Client: The target is an outer membrane efflux protein from Rhodopirellula, perhaps one domain of it, and the binder is a nanobody. How does the starting design sit?

Target sequence: MVLLAMTFAFTANSDEPTEEKSALSFNTSDIGKELLDTLADSYELRFQEYRSGRSGPARLLEINRELYEQQRESVAADQRLIVAEQFLARAKEINAIAEIHLKHGTGTRMDLLDTRASQLRATIELENVAAL
Starting nanobody: QVQLQESGGGLVQAGGSLRLSCAASGSTDSIRNMGWYRQAPGKQRELVAHSFRDASPFYADSVKGRFTISRDNAKNTVYLQMNSLKPEDTAVYYCNADTLDDSLEFDDYWGQGTQVTVSS

Structure prediction before any mutation:
Amino acid sequence: MVLLAMTFAFTANSDEPTEEKSALSFNTSDIGKELLDTLADSYELRFQEYRSGRSGPARLLEINRELYEQQRESVAADQRLIVAEQFLARAKEINAIAEIHLKHGTGTRMDLLDTRASQLRATIELENVAAL
Amino acid sequence: QVQLQESGGGLVQAGGSLRLSCAASGSTDSIRNMGWYRQAPGKQRELVAHSFRDASPFYADSVKGRFTISRDNAKNTVYLQMNSLKPEDTAVYYCNADTLDDSLEFDDYWGQGTQVTVSS
């Protein structure tokens, strides 16, 4: 799926030998596939608005979590670590942009705390998945 | 206190390249992020590129694909490789470093700037 490749291709574009490893296989209904695509499209559009400073992070954080949860339920066990890594990578990016926004006066300390908390939760989630 | 020193500016023809460097000294263990801003005459200072500890760099849309930020943490130095330069890139380029403490307070440090002039 383009979203999945875009998310990991964005990360993998700086390196590469794992591009094929990062491609996810989803086993879910036709409605489940449509939900994944819709969440991915929503994430990308909202990320661009957030990155530009036109919106705060609140809805983007919700969409990131929803996308992660749907992906986690839809992949085989051997791909759950990759999905959790993607979740954390997106949370890190959202938090990094919140730092820029706070520095420039276009975001709030509350936004920074919310994105930091989301990053920490994603870190804990990855650790839990890795321990399985 | 952090001191920042830029170098590498100059005059270049459109389509050319320059590499800016910024070395940090002083209390450098407290530095979290480093980046580059620029200010053209009569305009507000704008973010060009920002390096983060834990995330991929950020680039302004106007320079994405042409500029690359990199960081050497052992030397406390950040670089800006500027390719395919345009006259619109003419500005004073400022190095910036910030600290983010446990209370999420920022302190900013700025260099004195280095002039980049791109002739057509």

Consultant: Residues are numbered sequentially along each chain, not by an antibody scheme. Every structure and verdict here is computed; none is measured. The nanobody lies along target helices rich in charge. In CDR1, R32 forms a salt bridge with the target's E99, though the target's R116 is also near, and N33 hydrogen-bonds to E99. In CDR2, H50, F52 and F58 pack on the target's I100. In CDR3, D98 and D108 pair with the target's K103, E105 pairs with its R109, and L104 packs on its L112 and L113. Framework D61 pairs with the target's R51.

Client: The first candidate carries F58L in CDR2 and D98L in CDR3. How does it fare?

Consultant: It is computed to be strongly unfavorable, so the parent stays. F58 packed on the target's R51 and I100, and D98 paired with K103. The variant has no reliable modelled pose, so its new contacts can't be read. A likely factor is that leucine at 98 has no charge to offer K103, but the pair isn't separated.

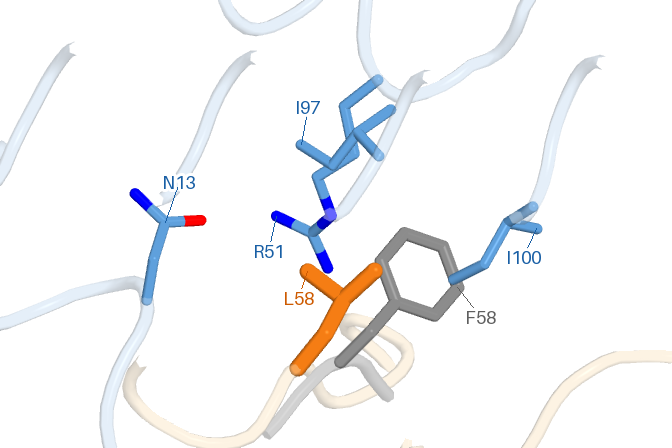
Close-up of F58L, with the old side chain gray, the new one orange and target residues N13, R51, I97 and I100 blue. Here and below, any dashes link polar atoms that lie close in one sampled model; the text counts only contacts that most of the models share.

Client: Next, D54E and S56G in CDR2, with L100F in CDR3?

Consultant: Computed to be favorable, this candidate becomes the parent. D54 only grazed the target's K92 and Q119, whereas E54 hydrogen-bonds to Q119. Position 56 has little contact either way. L100 packed on the target's E99, and F100 reaches L112 as well, probably because the ring is larger. Which replacement matters most is unresolved.

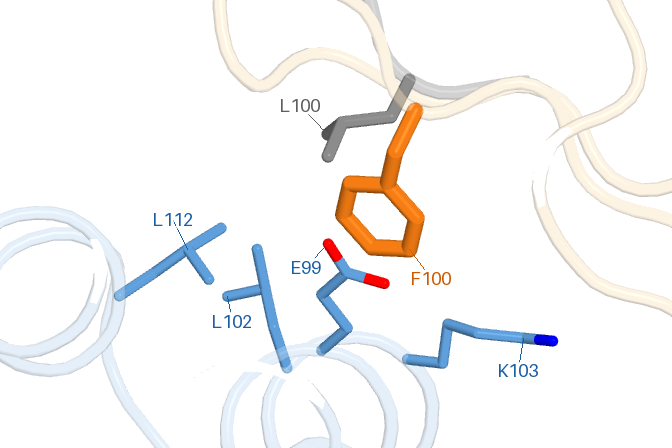
Close-up of L100F with target residues E99, L102, K103 and L112.

Client: On that parent, H50F in CDR2 and S103Y in CDR3?

Consultant: This too is computed to be favorable, and it is carried forward. The contacts don't explain why. H50 packed on the target's I100 and hydrogen-bonded to K103, while F50 merely grazes K103. Residue 103 keeps its backbone hydrogen bond to R109, and the neighboring L104 now packs on R116.

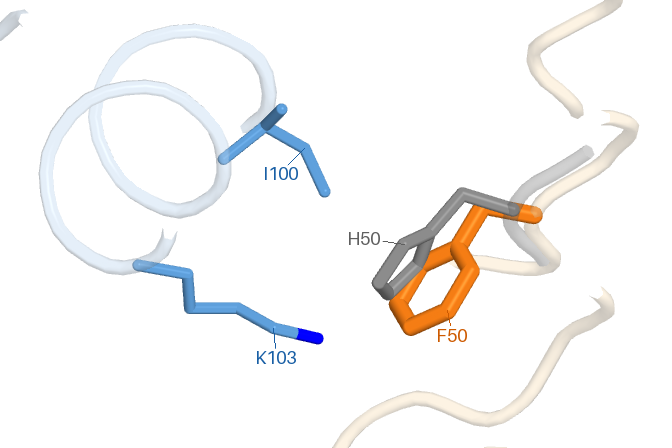
Close-up of H50F with target residues I100 and K103.

Client: What about A55D and P57S, both in CDR2?

Consultant: The pair is computed to be strongly unfavorable, and the parent is kept. A55 packed on the target's K92; D55 only grazes it. S57 lightly meets T11 and A12, where P57 had no steady contact. The binder also shifts. An acid near a lysine should be tolerable on charge alone, so these contacts leave the size of the loss unexplained.

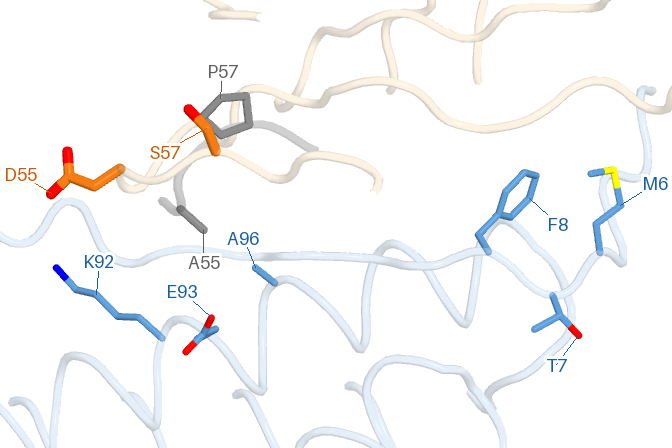
Close-up of A55D and P57S with target residues M6, T7, F8, K92, E93 and A96.

Client: Then N33D in CDR1, with E54Y and F58L in CDR2?

Consultant: Strongly unfavorable is the computed result, so the parent stands. N33 hydrogen-bonded to the target's E99, and D33 instead sets a like charge beside it, a plausible source of repulsion. E54 gave up a salt bridge with R116 and a hydrogen bond to Q119, with Y54 only grazing K92 and Q119. L58 does pack on F8, F10 and R51, but the binder has shifted.

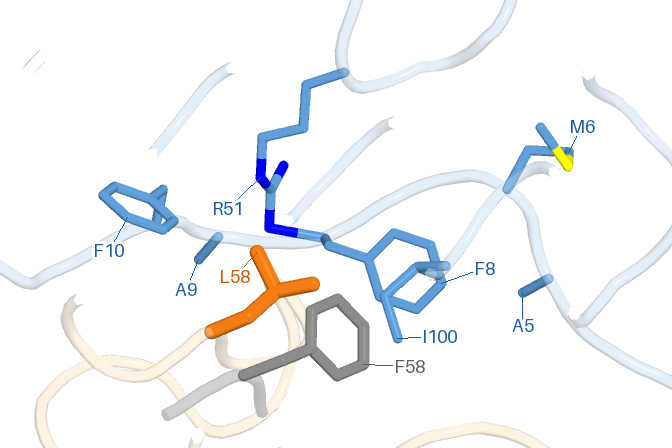
Close-up of F58L with target residues A5, M6, F8, A9, F10, R51 and I100.

Client: R32M in CDR1, P57F in CDR2 and D98E in CDR3?

Consultant: The parent is retained, because this candidate is computed to be strongly unfavorable. R32 paired with the target's E99 and D98 with K103, while P57 had no steady contact. No trustworthy pose emerges for the variant. Methionine can't replace arginine's charge, which may contribute. E98 keeps the acid, so charge alone doesn't settle that position.

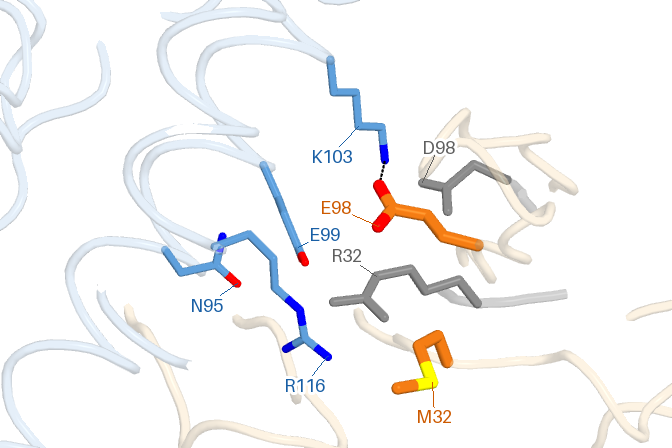
Close-up of R32M and D98E with target residues N95, E99, K103 and R116.

Client: A gentler set: R32K and N33H in CDR1, L104V in CDR3?

Consultant: It is computed to be unfavorable, and the parent doesn't change. K32 keeps the salt bridge with the target's E99 but not the packing, and H33 keeps its hydrogen bond there. L104 packed on L112, L113 and R116, while V104 only brushes R109 in a shifted pose. Valine's smaller side chain may fill that patch less well, though the three aren't tested apart.

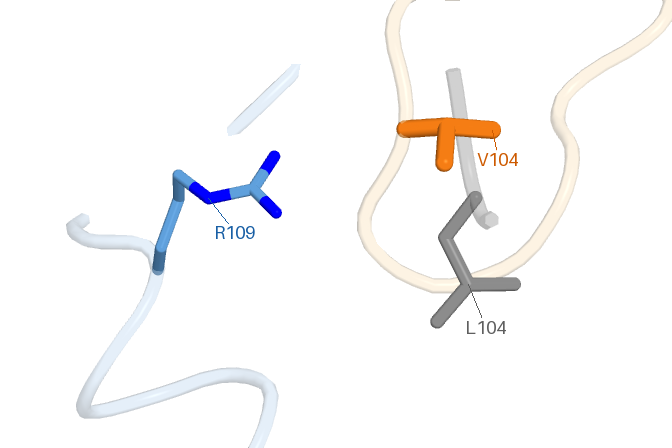
Close-up of L104V, the old binder laid onto the new pose, with target residue R109.

Client: F52L in CDR2, with D98Q and F100K in CDR3?

Consultant: This candidate is computed to be strongly unfavorable and is dropped. In the parent, F52 packs on the target's A96 and I100, D98 pairs with K103, and F100 packs on E99 and L112. The variant's pose is too uncertain to read. Glutamine's lack of charge opposite K103 is one possible cause among three replacements.

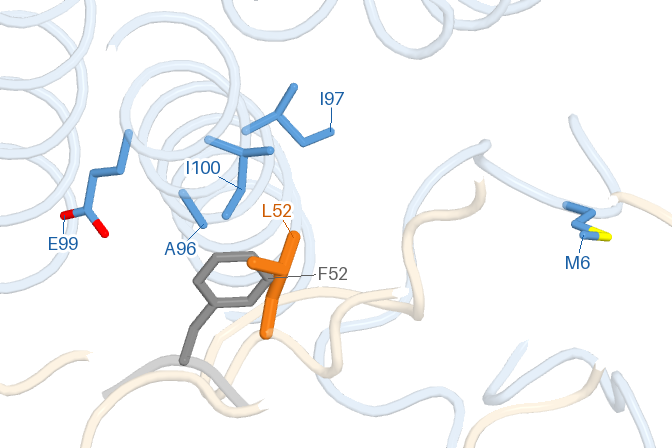
Close-up of F52L with target residues M6, A96, I97, E99 and I100.

Client: F58L again, now with Y59F in CDR2 and L104P in CDR3?

Consultant: Here the computed verdict is favorable, and this becomes the parent. L58 touches the target only lightly. F59 keeps the backbone hydrogen bond to R51 and adds packing on F10, which suits a purely nonpolar ring. P104 still packs on L112 and L113, and now on R109. As the binder shifts, the unchanged Y103 gains hydrogen bonds to N95 and E99. F58L can therefore belong to a favorable set, and its earlier failures can't be pinned on it.

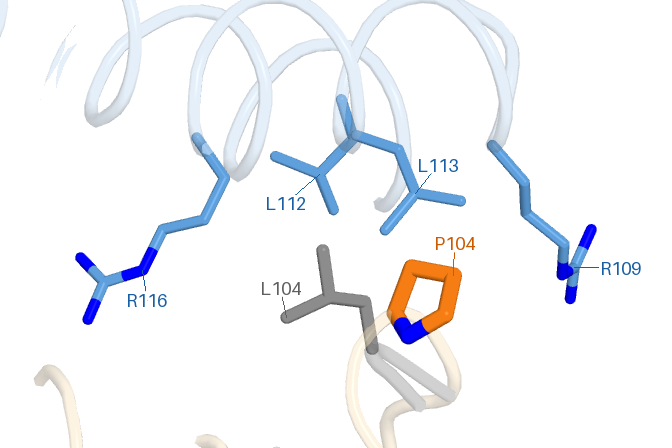
Close-up of L104P with target residues R109, L112, L113 and R116.

Client: E54R in CDR2, plus D98N and F100I in CDR3?

Consultant: The result is computed to be strongly unfavorable, leaving the parent in place. E54 pairs with the target's R116 and hydrogen-bonds to Q119, D98 pairs with K103, and F100 packs on E99. The variant has no dependable pose. R54 would bring a positive charge toward R116, a likely clash of charge, but its share of the loss is unknown.

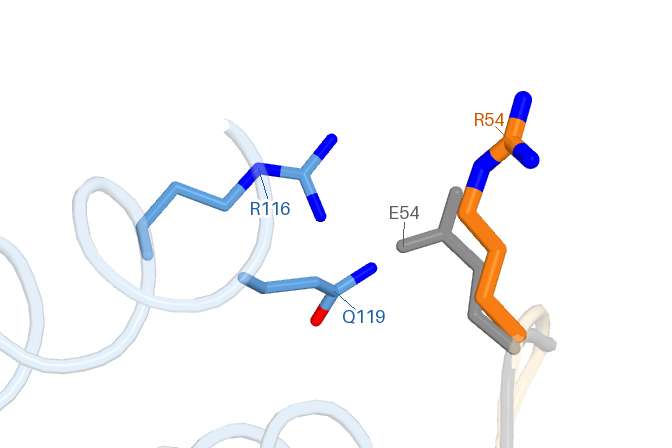
Close-up of E54R, laid onto the earlier design's pose, with target residues R116 and Q119.

Client: R32N in CDR1, G56S in CDR2 and Y103D in CDR3?

Consultant: Computed to be strongly unfavorable, it is not carried forward. N32 only grazes the target's E99, and S56 lightly meets E93. Y103 hydrogen-bonded to N95 and E99 and packed on E99, L112 and R116; D103 holds no steady contact, probably because it lacks the ring. The binder shifts, and P104 loses L112 and L113.

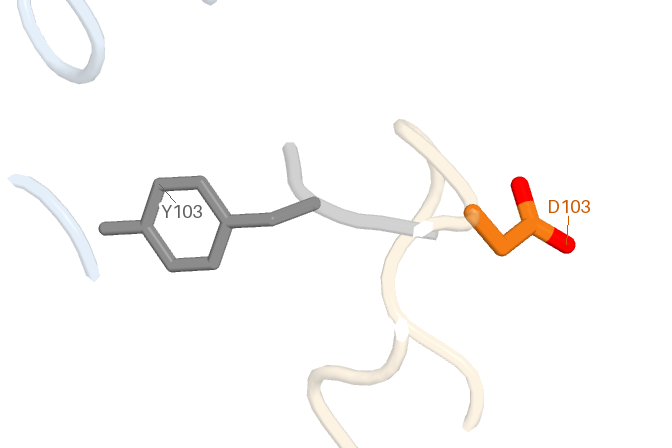
Close-up of Y103D, the old binder laid onto the new pose, with no target residue close enough to be drawn.

Client: R32L in CDR1 with G56F in CDR2?

Consultant: The pair is computed to be unfavorable, so the parent remains. L32 only grazes the target's E99, and without a positive charge it can't form the salt bridge, the likeliest cost. F56 gains packing on F10, and D108 gains a salt bridge with K103, yet these don't rescue the candidate.

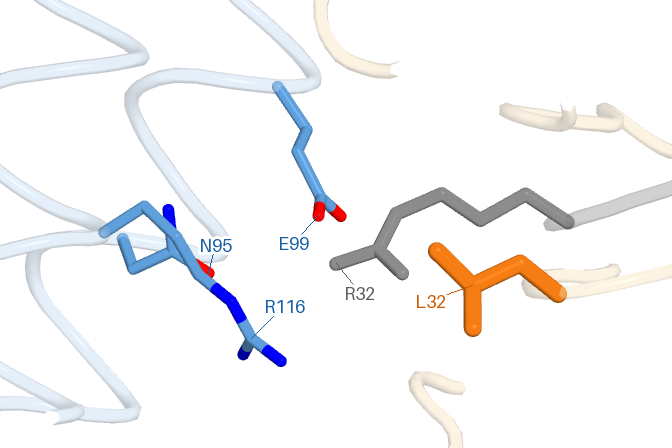
Close-up of R32L with target residues N95, E99 and R116.

Client: R32E in CDR1, with Y103W and P104W in CDR3?

Consultant: Again the parent holds, as this is computed to be unfavorable. E32 has no steady contact, and an acid is poorly matched to the target's E99. W103 loses the hydrogen bonds to N95 and E99 and only grazes R109. W104 does pack on L112, L113 and R116, so bulk there isn't enough to offset the rest.

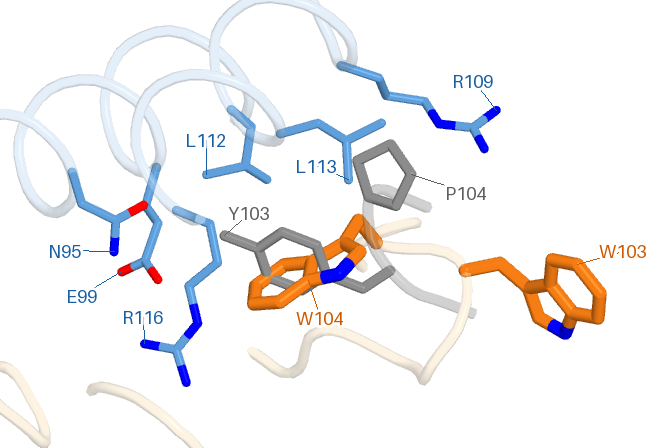
Close-up of Y103W and P104W with target residues N95, E99, R109, L112, L113 and R116.

Client: G56P and F59Y in CDR2, with Y103M in CDR3?

Consultant: Unfavorable, by the computed ranking, and the parent is unchanged. P56 packs on the target's E93, but Y59 only grazes R51, losing its backbone hydrogen bond and the packing on F10. M103 still packs on L112 and R116 but can't replace tyrosine's hydrogen bonds to N95 and E99, a reasonable explanation for part of the loss.

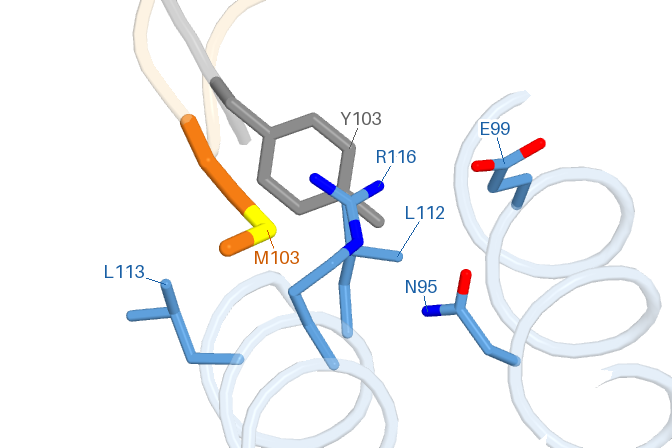
Close-up of Y103M with target residues N95, E99, L112, L113 and R116.

Client: F100L and D108E, both in CDR3?

Consultant: The candidate is computed to be unfavorable, and the parent stays. L100 still packs on the target's E99, and E108 even adds a salt bridge with K103. Nearby, D98 loses packing on K103, Y103 on E99 and F106 on L102. The direct contacts don't explain the result, though leucine's smaller, non-aromatic side chain may support its neighbors less well.

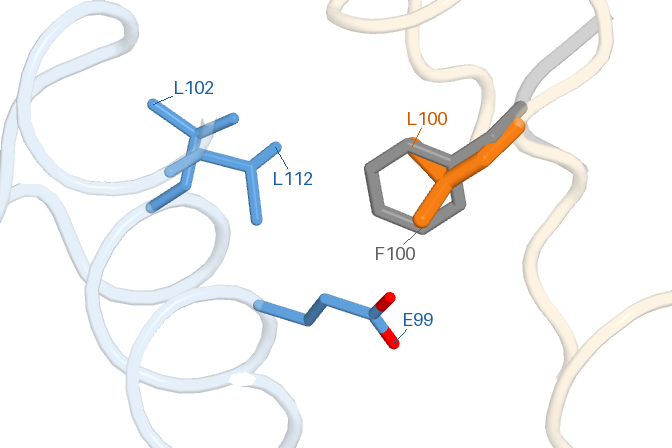
Close-up of F100L with target residues E99, L102 and L112.

Client: And D98T, Y103L and P104S, all in CDR3?

Consultant: This is computed to be strongly unfavorable, and the parent is kept. T98 only grazes the target's K103, L103 has no steady contact, and S104 merely touches R109 where P104 packed on L112 and L113 too. The binder shifts. Losing the acid opposite K103 probably hurts, but the three replacements can't be ranked.

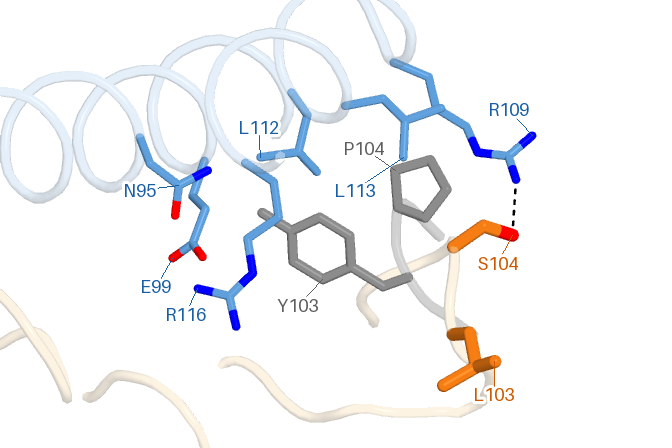
Close-up of Y103L and P104S with target residues N95, E99, R109, L112, L113 and R116.

Client: Which design ends up on top, and what does this target want from a binder?

Consultant: The best is the parent formed by F58L, Y59F and L104P on top of the earlier favorable sets. It is computed to be strongly favorable against the starting design.

Final nanobody: QVQLQESGGGLVQAGGSLRLSCAASGSTDSIRNMGWYRQAPGKQRELVAFSFREAGPLFADSVKGRFTISRDNAKNTVYLQMNSLKPEDTAVYYCNADTFDDYPEFDDYWGQGTQVTVSS

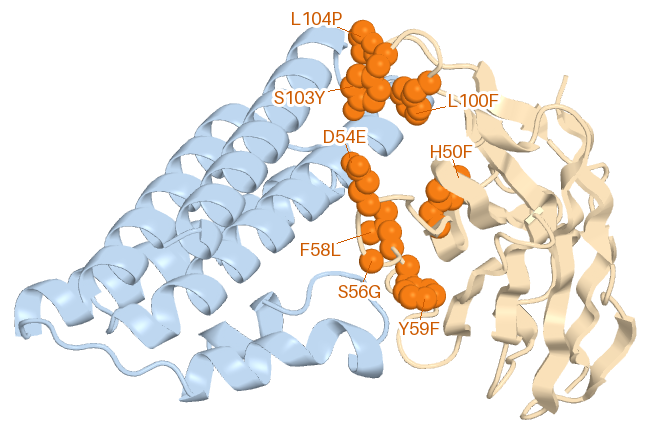
The whole final complex, target pale blue and binder pale orange, with the side chains that differ from the start as orange spheres.

Consultant: The predictions favor matching the target's charges. Opposite E99, they favor arginine at 32 and a neutral hydrogen-bonding residue such as asparagine at 33. Even lysine at 32 sits in an unfavorable set. Opposite K103, they favor aspartate at 98; glutamate there also fails, though in company. Glutamate at 54 suits R116 and Q119, and acids at 61 and 105 pair with R51 and R109.

CDR3 also needs the right shapes. Phenylalanine is favored at 100 and tyrosine at 103, where a ring that also hydrogen-bonds serves N95 and E99. Proline at 104 suits the patch around L112 and L113, though tryptophan packs there too. In CDR2, phenylalanine at 52 and 59 covers A96, I100 and F10, alanine at 55 sits on K92, and glycine at 56 is best left small.

What to avoid is an acid facing E99, a positive charge facing R116, or a neutral residue facing K103. Because the replacements always come in groups, each of these lessons is a leaning rather than a proof, and the benefit of phenylalanine at 50 remains unexplained.